Mutating a minibinder against a bacterial peptidase A2 domain-containing protein

The target was a bacterial peptidase A2 domain-containing protein, or possibly one domain of it: MPCLSGRFDPAIGPLLNVAVLPLGTITPAGLTVSSITTFPALLDTGATMTCISPSIASSLALRPIGMRTMVSATHSTPVNTYLVDLILPFGQAGFTMAGKEVMEFAAAPGSPYQMLVGRDIICRGTLALSFDGHYTFSL

The starting minibinder was: DDEFRIGFFIGEYAFVQVSEELFKELVKYLESGSVSFLKELLKKYGIDLSEEEVKKFLKNLKEYLNQ

Folding the sequences together gives this model.
């Protein structure tokens, strides 16, 4: 089974680059793109849904399609949602999702990531983290 | 709407998404098919690549399958 592997900082978590594209960029016949912009994402088992920062939403000129409640252990907050097309690169391969609903989240200033890849994606595959700072992620 | 599809990068200038049907056929003929045969198979599915691009695509597909 193909997998992505690497090292991660235990204080942060495993990061990967995800292509976020406006809805409808990926077509059923495939896609030829002269360039693809990626954003750093945390593989986050604590996130129910995949999230993007407001900076990604504004840079892609996304319009909200609705709202959802973001629930933490201690409180909840309403956030915008968006439809996007995603590419998760695995070396020279990529897994794509067209029309994926994502939630907005407030990334901390100076954060090494602008996205959360949540359980809605992670649970379609396997994520393994080890004590020595290595991870594997397969879909 | 929640289905993953597989695709492949051809250098830094293209990403080619592969349907389930095409993927199954590519895997079936990967070892037995010539470059010219696989080029025609891809064209049948609307993916029109040069022979050089087909070779890059096949290299990436083989690397994916061998992980």

Binding was never measured; all structures and outcomes here came from computational prediction.

The first candidate, D1Y, left predicted binding essentially unchanged. The binder's terminal aspartate had only grazed target Ala98, and tyrosine did little more at Met97 and Lys100. The starting design remained the baseline.

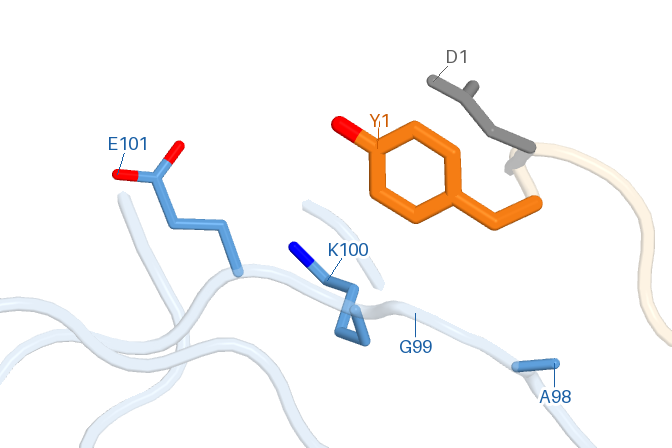
D1Y beside target Ala98 and Lys100, with the old side chain gray, the new one orange and target residues blue. Here and below, any dashes link polar atoms that lie close in one sampled model; only those that persist from model to model count as bonds in the text.

F15I/N60Q was predicted to impair binding and was dropped. Phe15, on the binder's second strand, had rested against target Ile87, Gly94 and Thr96, and Asn60, on its third helix, against target Gln92. The mutant could not be placed reliably. Branched isoleucine may have fitted the ring's site poorly, but neither mutation was tested alone.

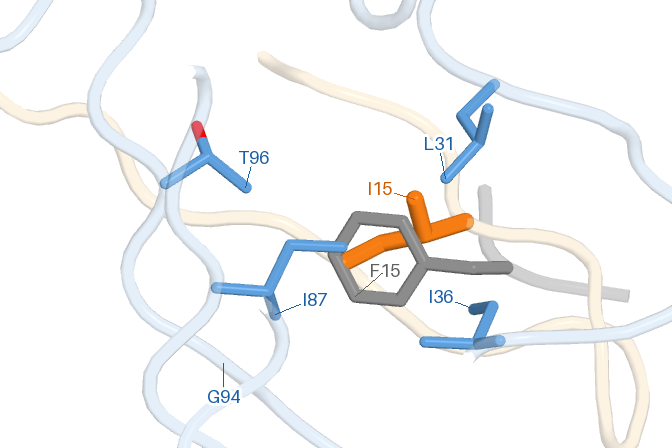
F15I with target Ile87, Gly94 and Thr96.

With F15K/Q17L, the modelled interface deteriorated sharply, leaving no dependable pose. Lysine brought a charge to Phe15's largely nonpolar site, while leucine could not replace the hydrogen bonds from binder Gln17 to target Thr96 and the Thr27 backbone. Either could have been costly.

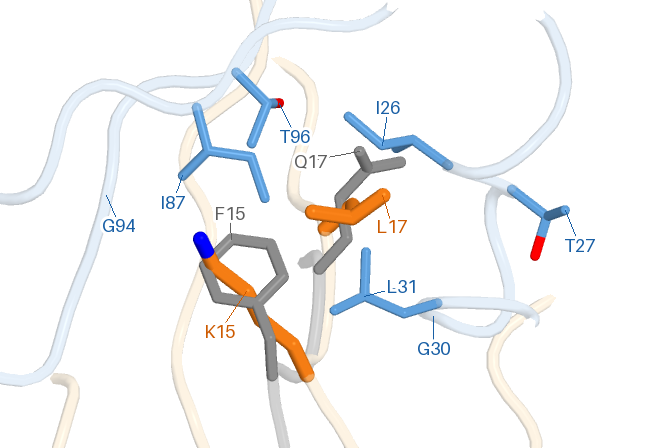
F15K/Q17L among target Thr27, Ile87 and Thr96.

F4E made little difference by the score and was not kept. Phe4, in the binder's opening loop, had touched target Phe95, Met97, Arg124 and Leu139, whereas glutamate retained only Phe95. The contacts did not explain why that loss was tolerated.

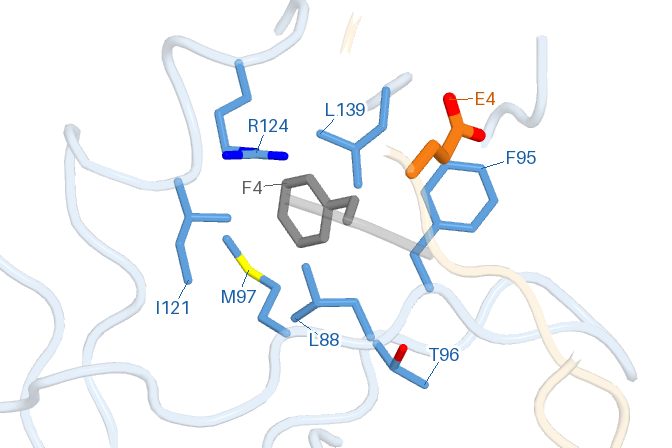
F4E facing target Phe95, Met97, Arg124 and Leu139.

E3K was predicted to boost binding and became the baseline. Both side chains merely brushed target Thr96 and Arg124, although binder Gln17 gained a contact with target Ile26. That contact had also appeared in both neutral candidates, so the cause of the gain was unclear.

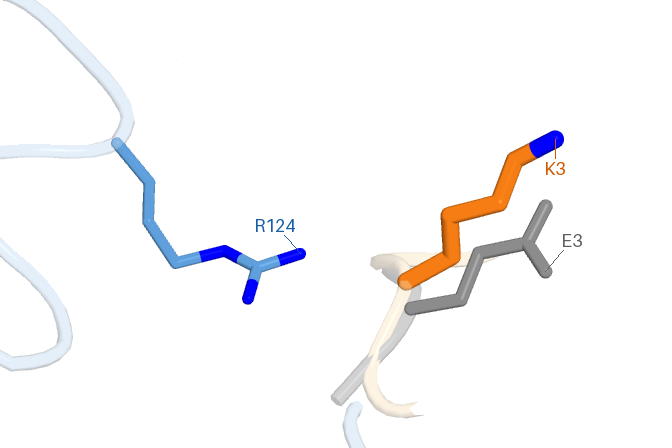
E3K near target Arg124.

I6S/F15Q was far inferior by the score, and its placement was uncertain. Binder Ile6, on the first strand, had lain against target Phe95, and binder Phe15 against target Ile87, Gly94 and Thr96. Making both polar probably sacrificed too much hydrophobic burial.

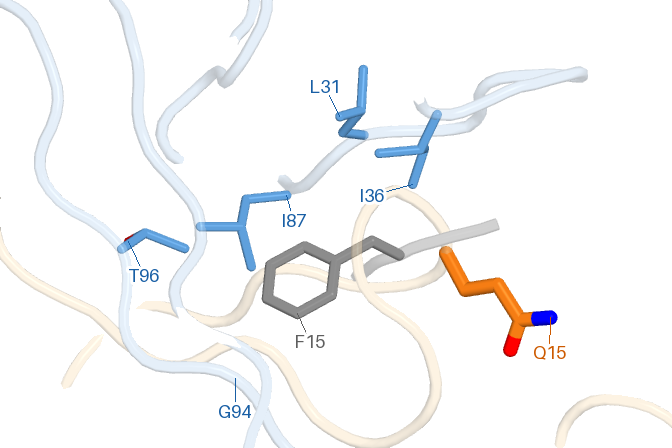
F15Q laid onto the earlier pose, with target Ile87, Gly94 and Thr96.

The next candidate, K3E/V16T, was predicted to diminish binding, so Lys3 stayed. Binder residue 3 remained peripheral, and residue 16 went from skimming target Gly30 and Leu31 to skimming Gly30 alone. The result fitted a reversal of the earlier gain, though threonine may have contributed.

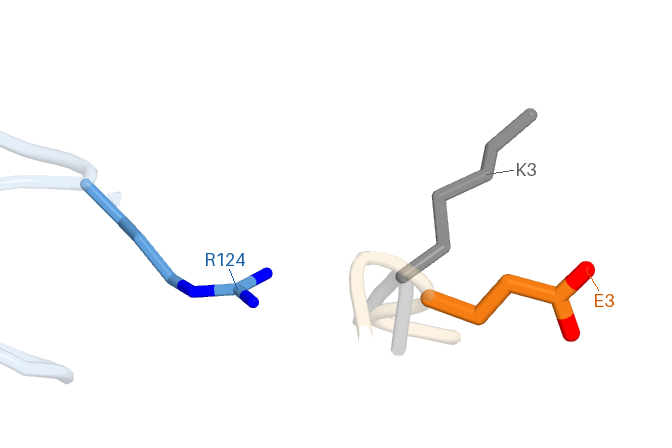
K3E alongside target Arg124.

F9L was predicted to impair binding severely and gave no trustworthy pose. Binder Phe9 had formed a backbone hydrogen bond with target Gln92 and leaned on Gln92 and Ala93. Since leucine is also hydrophobic, this single mutation suggested a need for the broad, flat face of an aromatic ring.

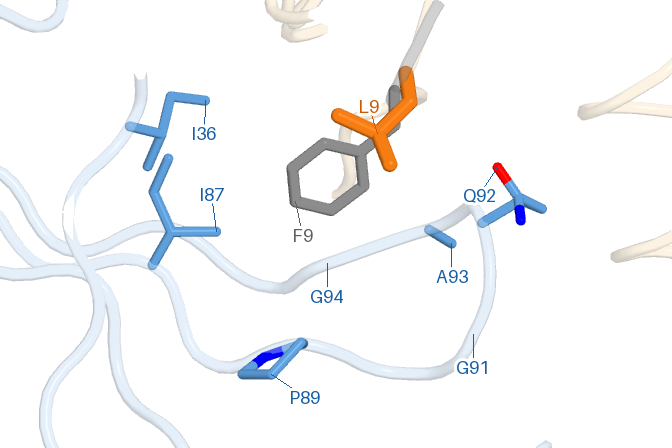
F9L with target Ile87, Pro89, Gln92 and Ala93.

The modelled interface improved with I6L/Y13N, and both mutations were carried forward. Leu6 preserved the contact with target Phe95. In the binder loop between the strands, Tyr13 had rested on target Ser34, whereas Asn13 paired with it backbone to backbone. Binder Phe4 also reached target Leu88, and binder Phe9 reached target Ile36 and Ile87. Asparagine's affinity for turn geometries may have helped, but its effect was not isolated.

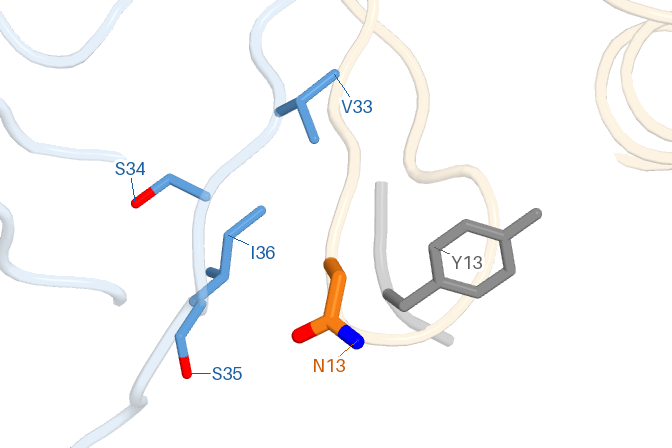
Y13N along target Val33 to Ile36.

F8L/F15Y greatly diminished predicted binding. Leu8 still met target Ala93, as Phe8 had, and Tyr15 even added hydrogen bonds to target Thr96 and the Gly94 backbone. However, binder Arg5 lost a hydrogen bond to target Thr96, and binder Glu12 lost its backbone pairing with target Ile36. Accommodating the hydroxyl may have disturbed its neighbours, though losing the Phe8 ring could also have mattered.

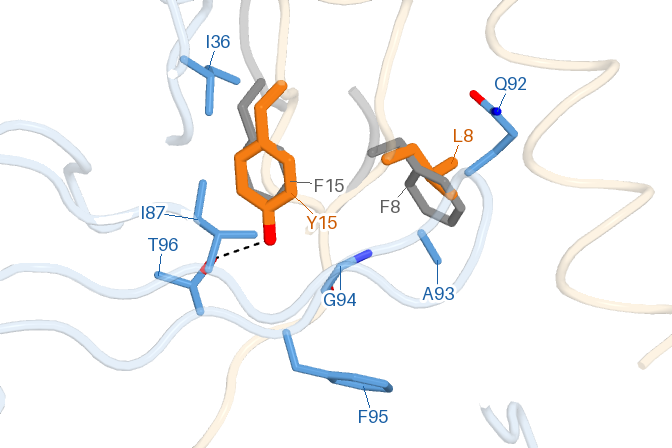
F8L/F15Y around target Ala93, Gly94 and Thr96.

F4L/F15L was superior by the score and became the baseline. Leu4 touched less of the target than Phe4 but kept nonpolar Phe95, Met97 and Leu139. Leu15 left target Ile87 and Gly94 for Leu31 while retaining Thr96, and its backbone partner shifted from Thr32 to Leu31. Binder Asn13 also engaged target Val33 and Ser34 more closely. The smaller side chains may have let the binder settle against this target loop.

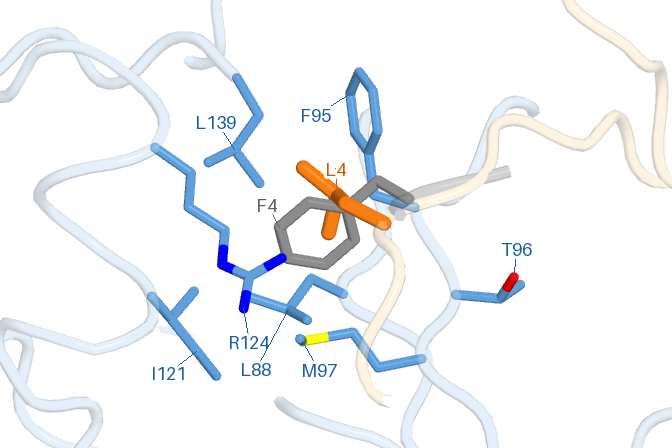
F4L with target Phe95, Met97 and Leu139.

Under R5I/Y64I, the modelled interface deteriorated badly. Ile5 maintained Arg5's backbone pairing with target Thr96. On the binder's third helix, Ile64 kept target Pro2 and Ala93 but lost Tyr64's contact with Phe95, and binder Asn13 separated from target Val33. The missing aromatic contact was one plausible cause.

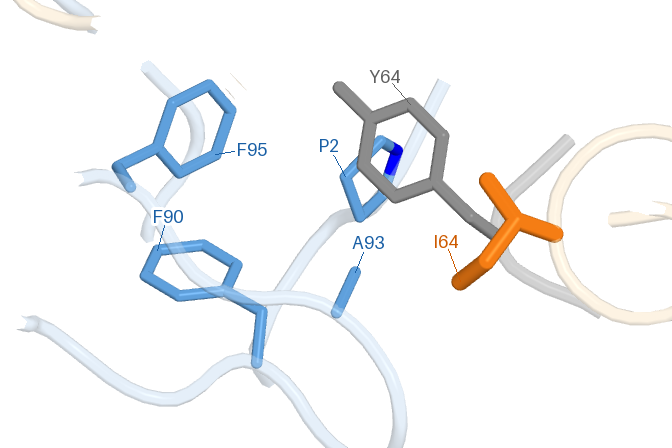
Y64I opposite target Pro2, Ala93 and Phe95.

K3I/R5Y was predicted to diminish binding substantially. Residue 3 stayed marginal, Tyr5 added a contact with target Pro28, and binder Asp2 gained a salt bridge to target Lys100. Yet binder Asn13 again lost hydrogen bonds to target Val33 and Ser34. That loosening, or the removal of two positive charges, may have outweighed the additions.

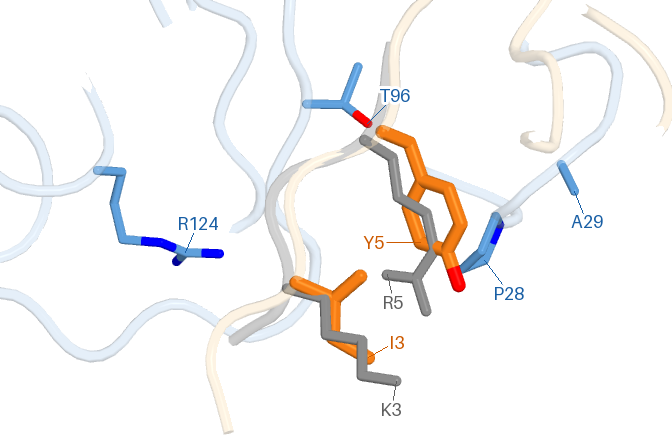
K3I/R5Y near target Pro28, Thr96 and Arg124.

F9Y/A14T was predicted to improve binding and was adopted as the baseline. Tyr9 kept the aromatic ring and both the packing and backbone bond with target Gln92, though not the Ala93 contact. Thr14 only brushed target Leu31 and Thr32, where Ala14 had sat against Thr32. The contacts offered no clear explanation; threonine's preference for strands may have helped.

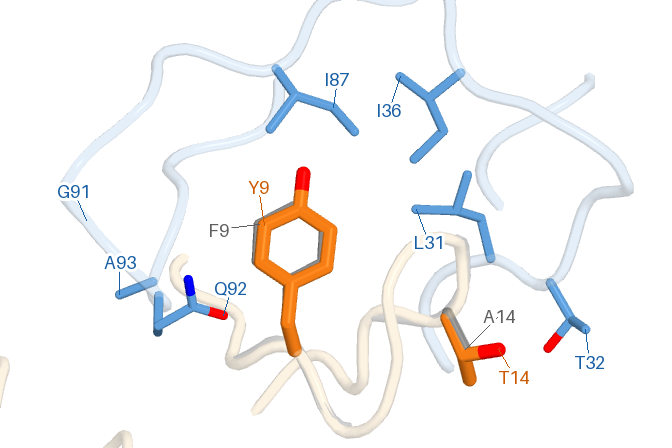
F9Y/A14T with target Leu31, Thr32 and Gln92.

Y9F/N60S came out about level by the score, leaving the baseline in place. Phe9 recovered target Ala93, and Ser60 touched target Gln92 as Asn60 had. Unless the two effects cancelled, the Tyr9 hydroxyl contributed little.

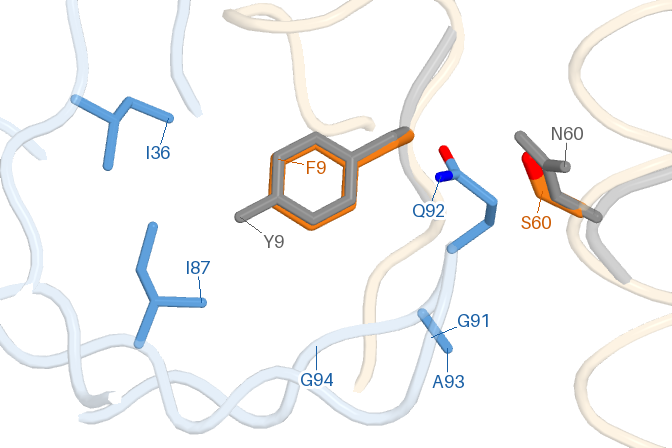
Y9F/N60S beside target Gln92 and Ala93.

For G7T, predicted binding fell steeply. The backbone bond to target Gly94 survived, and threonine added packing and a hydrogen bond with target Thr96. Meanwhile, binder Asn13 lost its hold on target Ser35 and Ile36. Glycine probably allowed a close approach that the branched side chain obstructed.

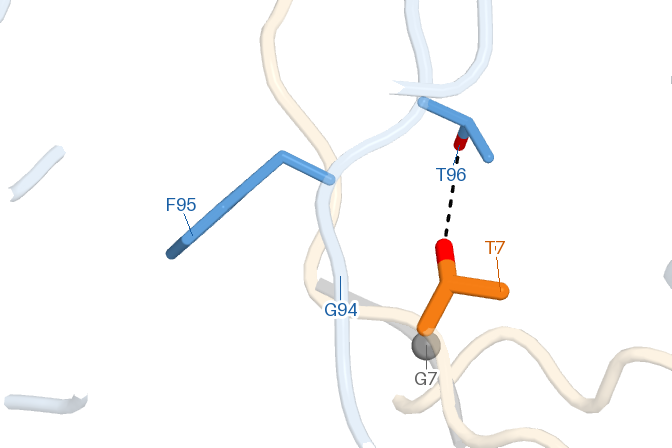
G7T against target Gly94, Phe95 and Thr96.

L6N/F8V proved markedly inferior by the score. Binder Leu6 and Phe8 had sat against target Phe95 and Ala93, respectively, and their replacements scarcely reached them. Polar asparagine and smaller valine apparently stripped the first strand of hydrophobic support, which new contacts elsewhere did not restore.

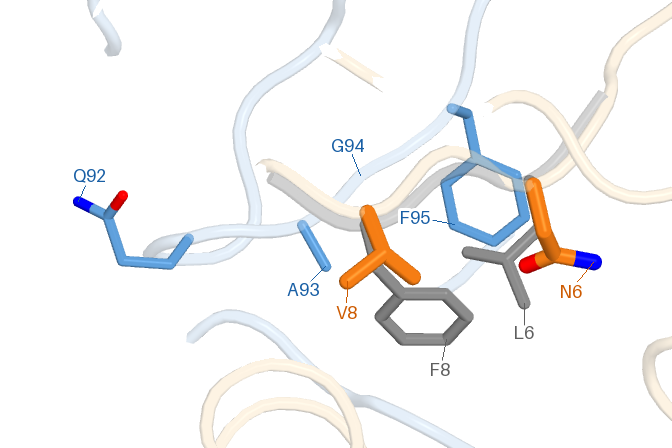
L6N/F8V along target Gln92 to Phe95.

N13S/E63K had no appreciable effect on predicted binding and was not retained. Ser13 kept the backbone pairing with target Val33, trading Asn13's hydrogen bonds to the Ser34 and Ile36 backbone for one to Val33. Binder residue 63 hardly reached target Gln92 with either charge.

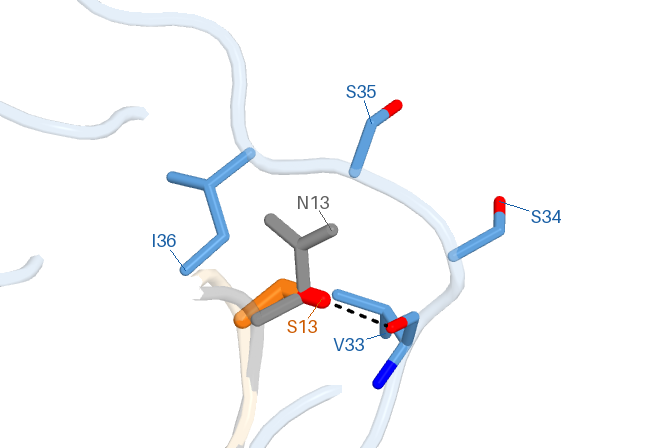
N13S next to target Val33 to Ile36.

The best design carried E3K/F4L/I6L/F9Y/Y13N/A14T/F15L, had a confidently modelled interface and was far superior to the start by the score: DDKLRLGFYIGENTLVQVSEELFKELVKYLESGSVSFLKELLKKYGIDLSEEEVKKFLKNLKEYLNQ

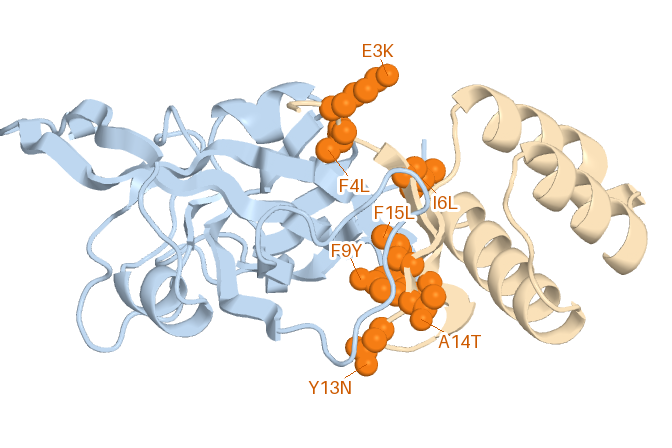
The final complex, with the target pale blue, the binder pale orange and side chains that differ from the start as orange spheres.

Overall, the predictions favored backbone pairing along two stretches of the target: binder residues 5, 7 and 9 with target Thr96, Gly94 and Gln92, and binder residues 13, 15 and 17 with target Val33, Leu31 and Ala29. Single mutations supported glycine at 7, an aromatic ring at 9 and lysine over glutamate at 3. Paired mutations pointed, less firmly, to leucine or isoleucine at 6 and tyrosine at 64 against target Phe95, and to phenylalanine at 8 against target Ala93. They also favored a binder with Arg5, a small polar residue at 13, Leu15 and Gln17. Binder Asp2 formed a salt bridge with target Arg124 but was never varied, while position 4 was tolerant.

The predictions disfavored threonine at 7 and leucine at 9, as well as candidates that put polar groups at 6 or 15, shrank Phe8 or replaced Arg5. Extra local contacts did not rescue candidates whose grip on the target's Val33 to Ile36 loop had loosened.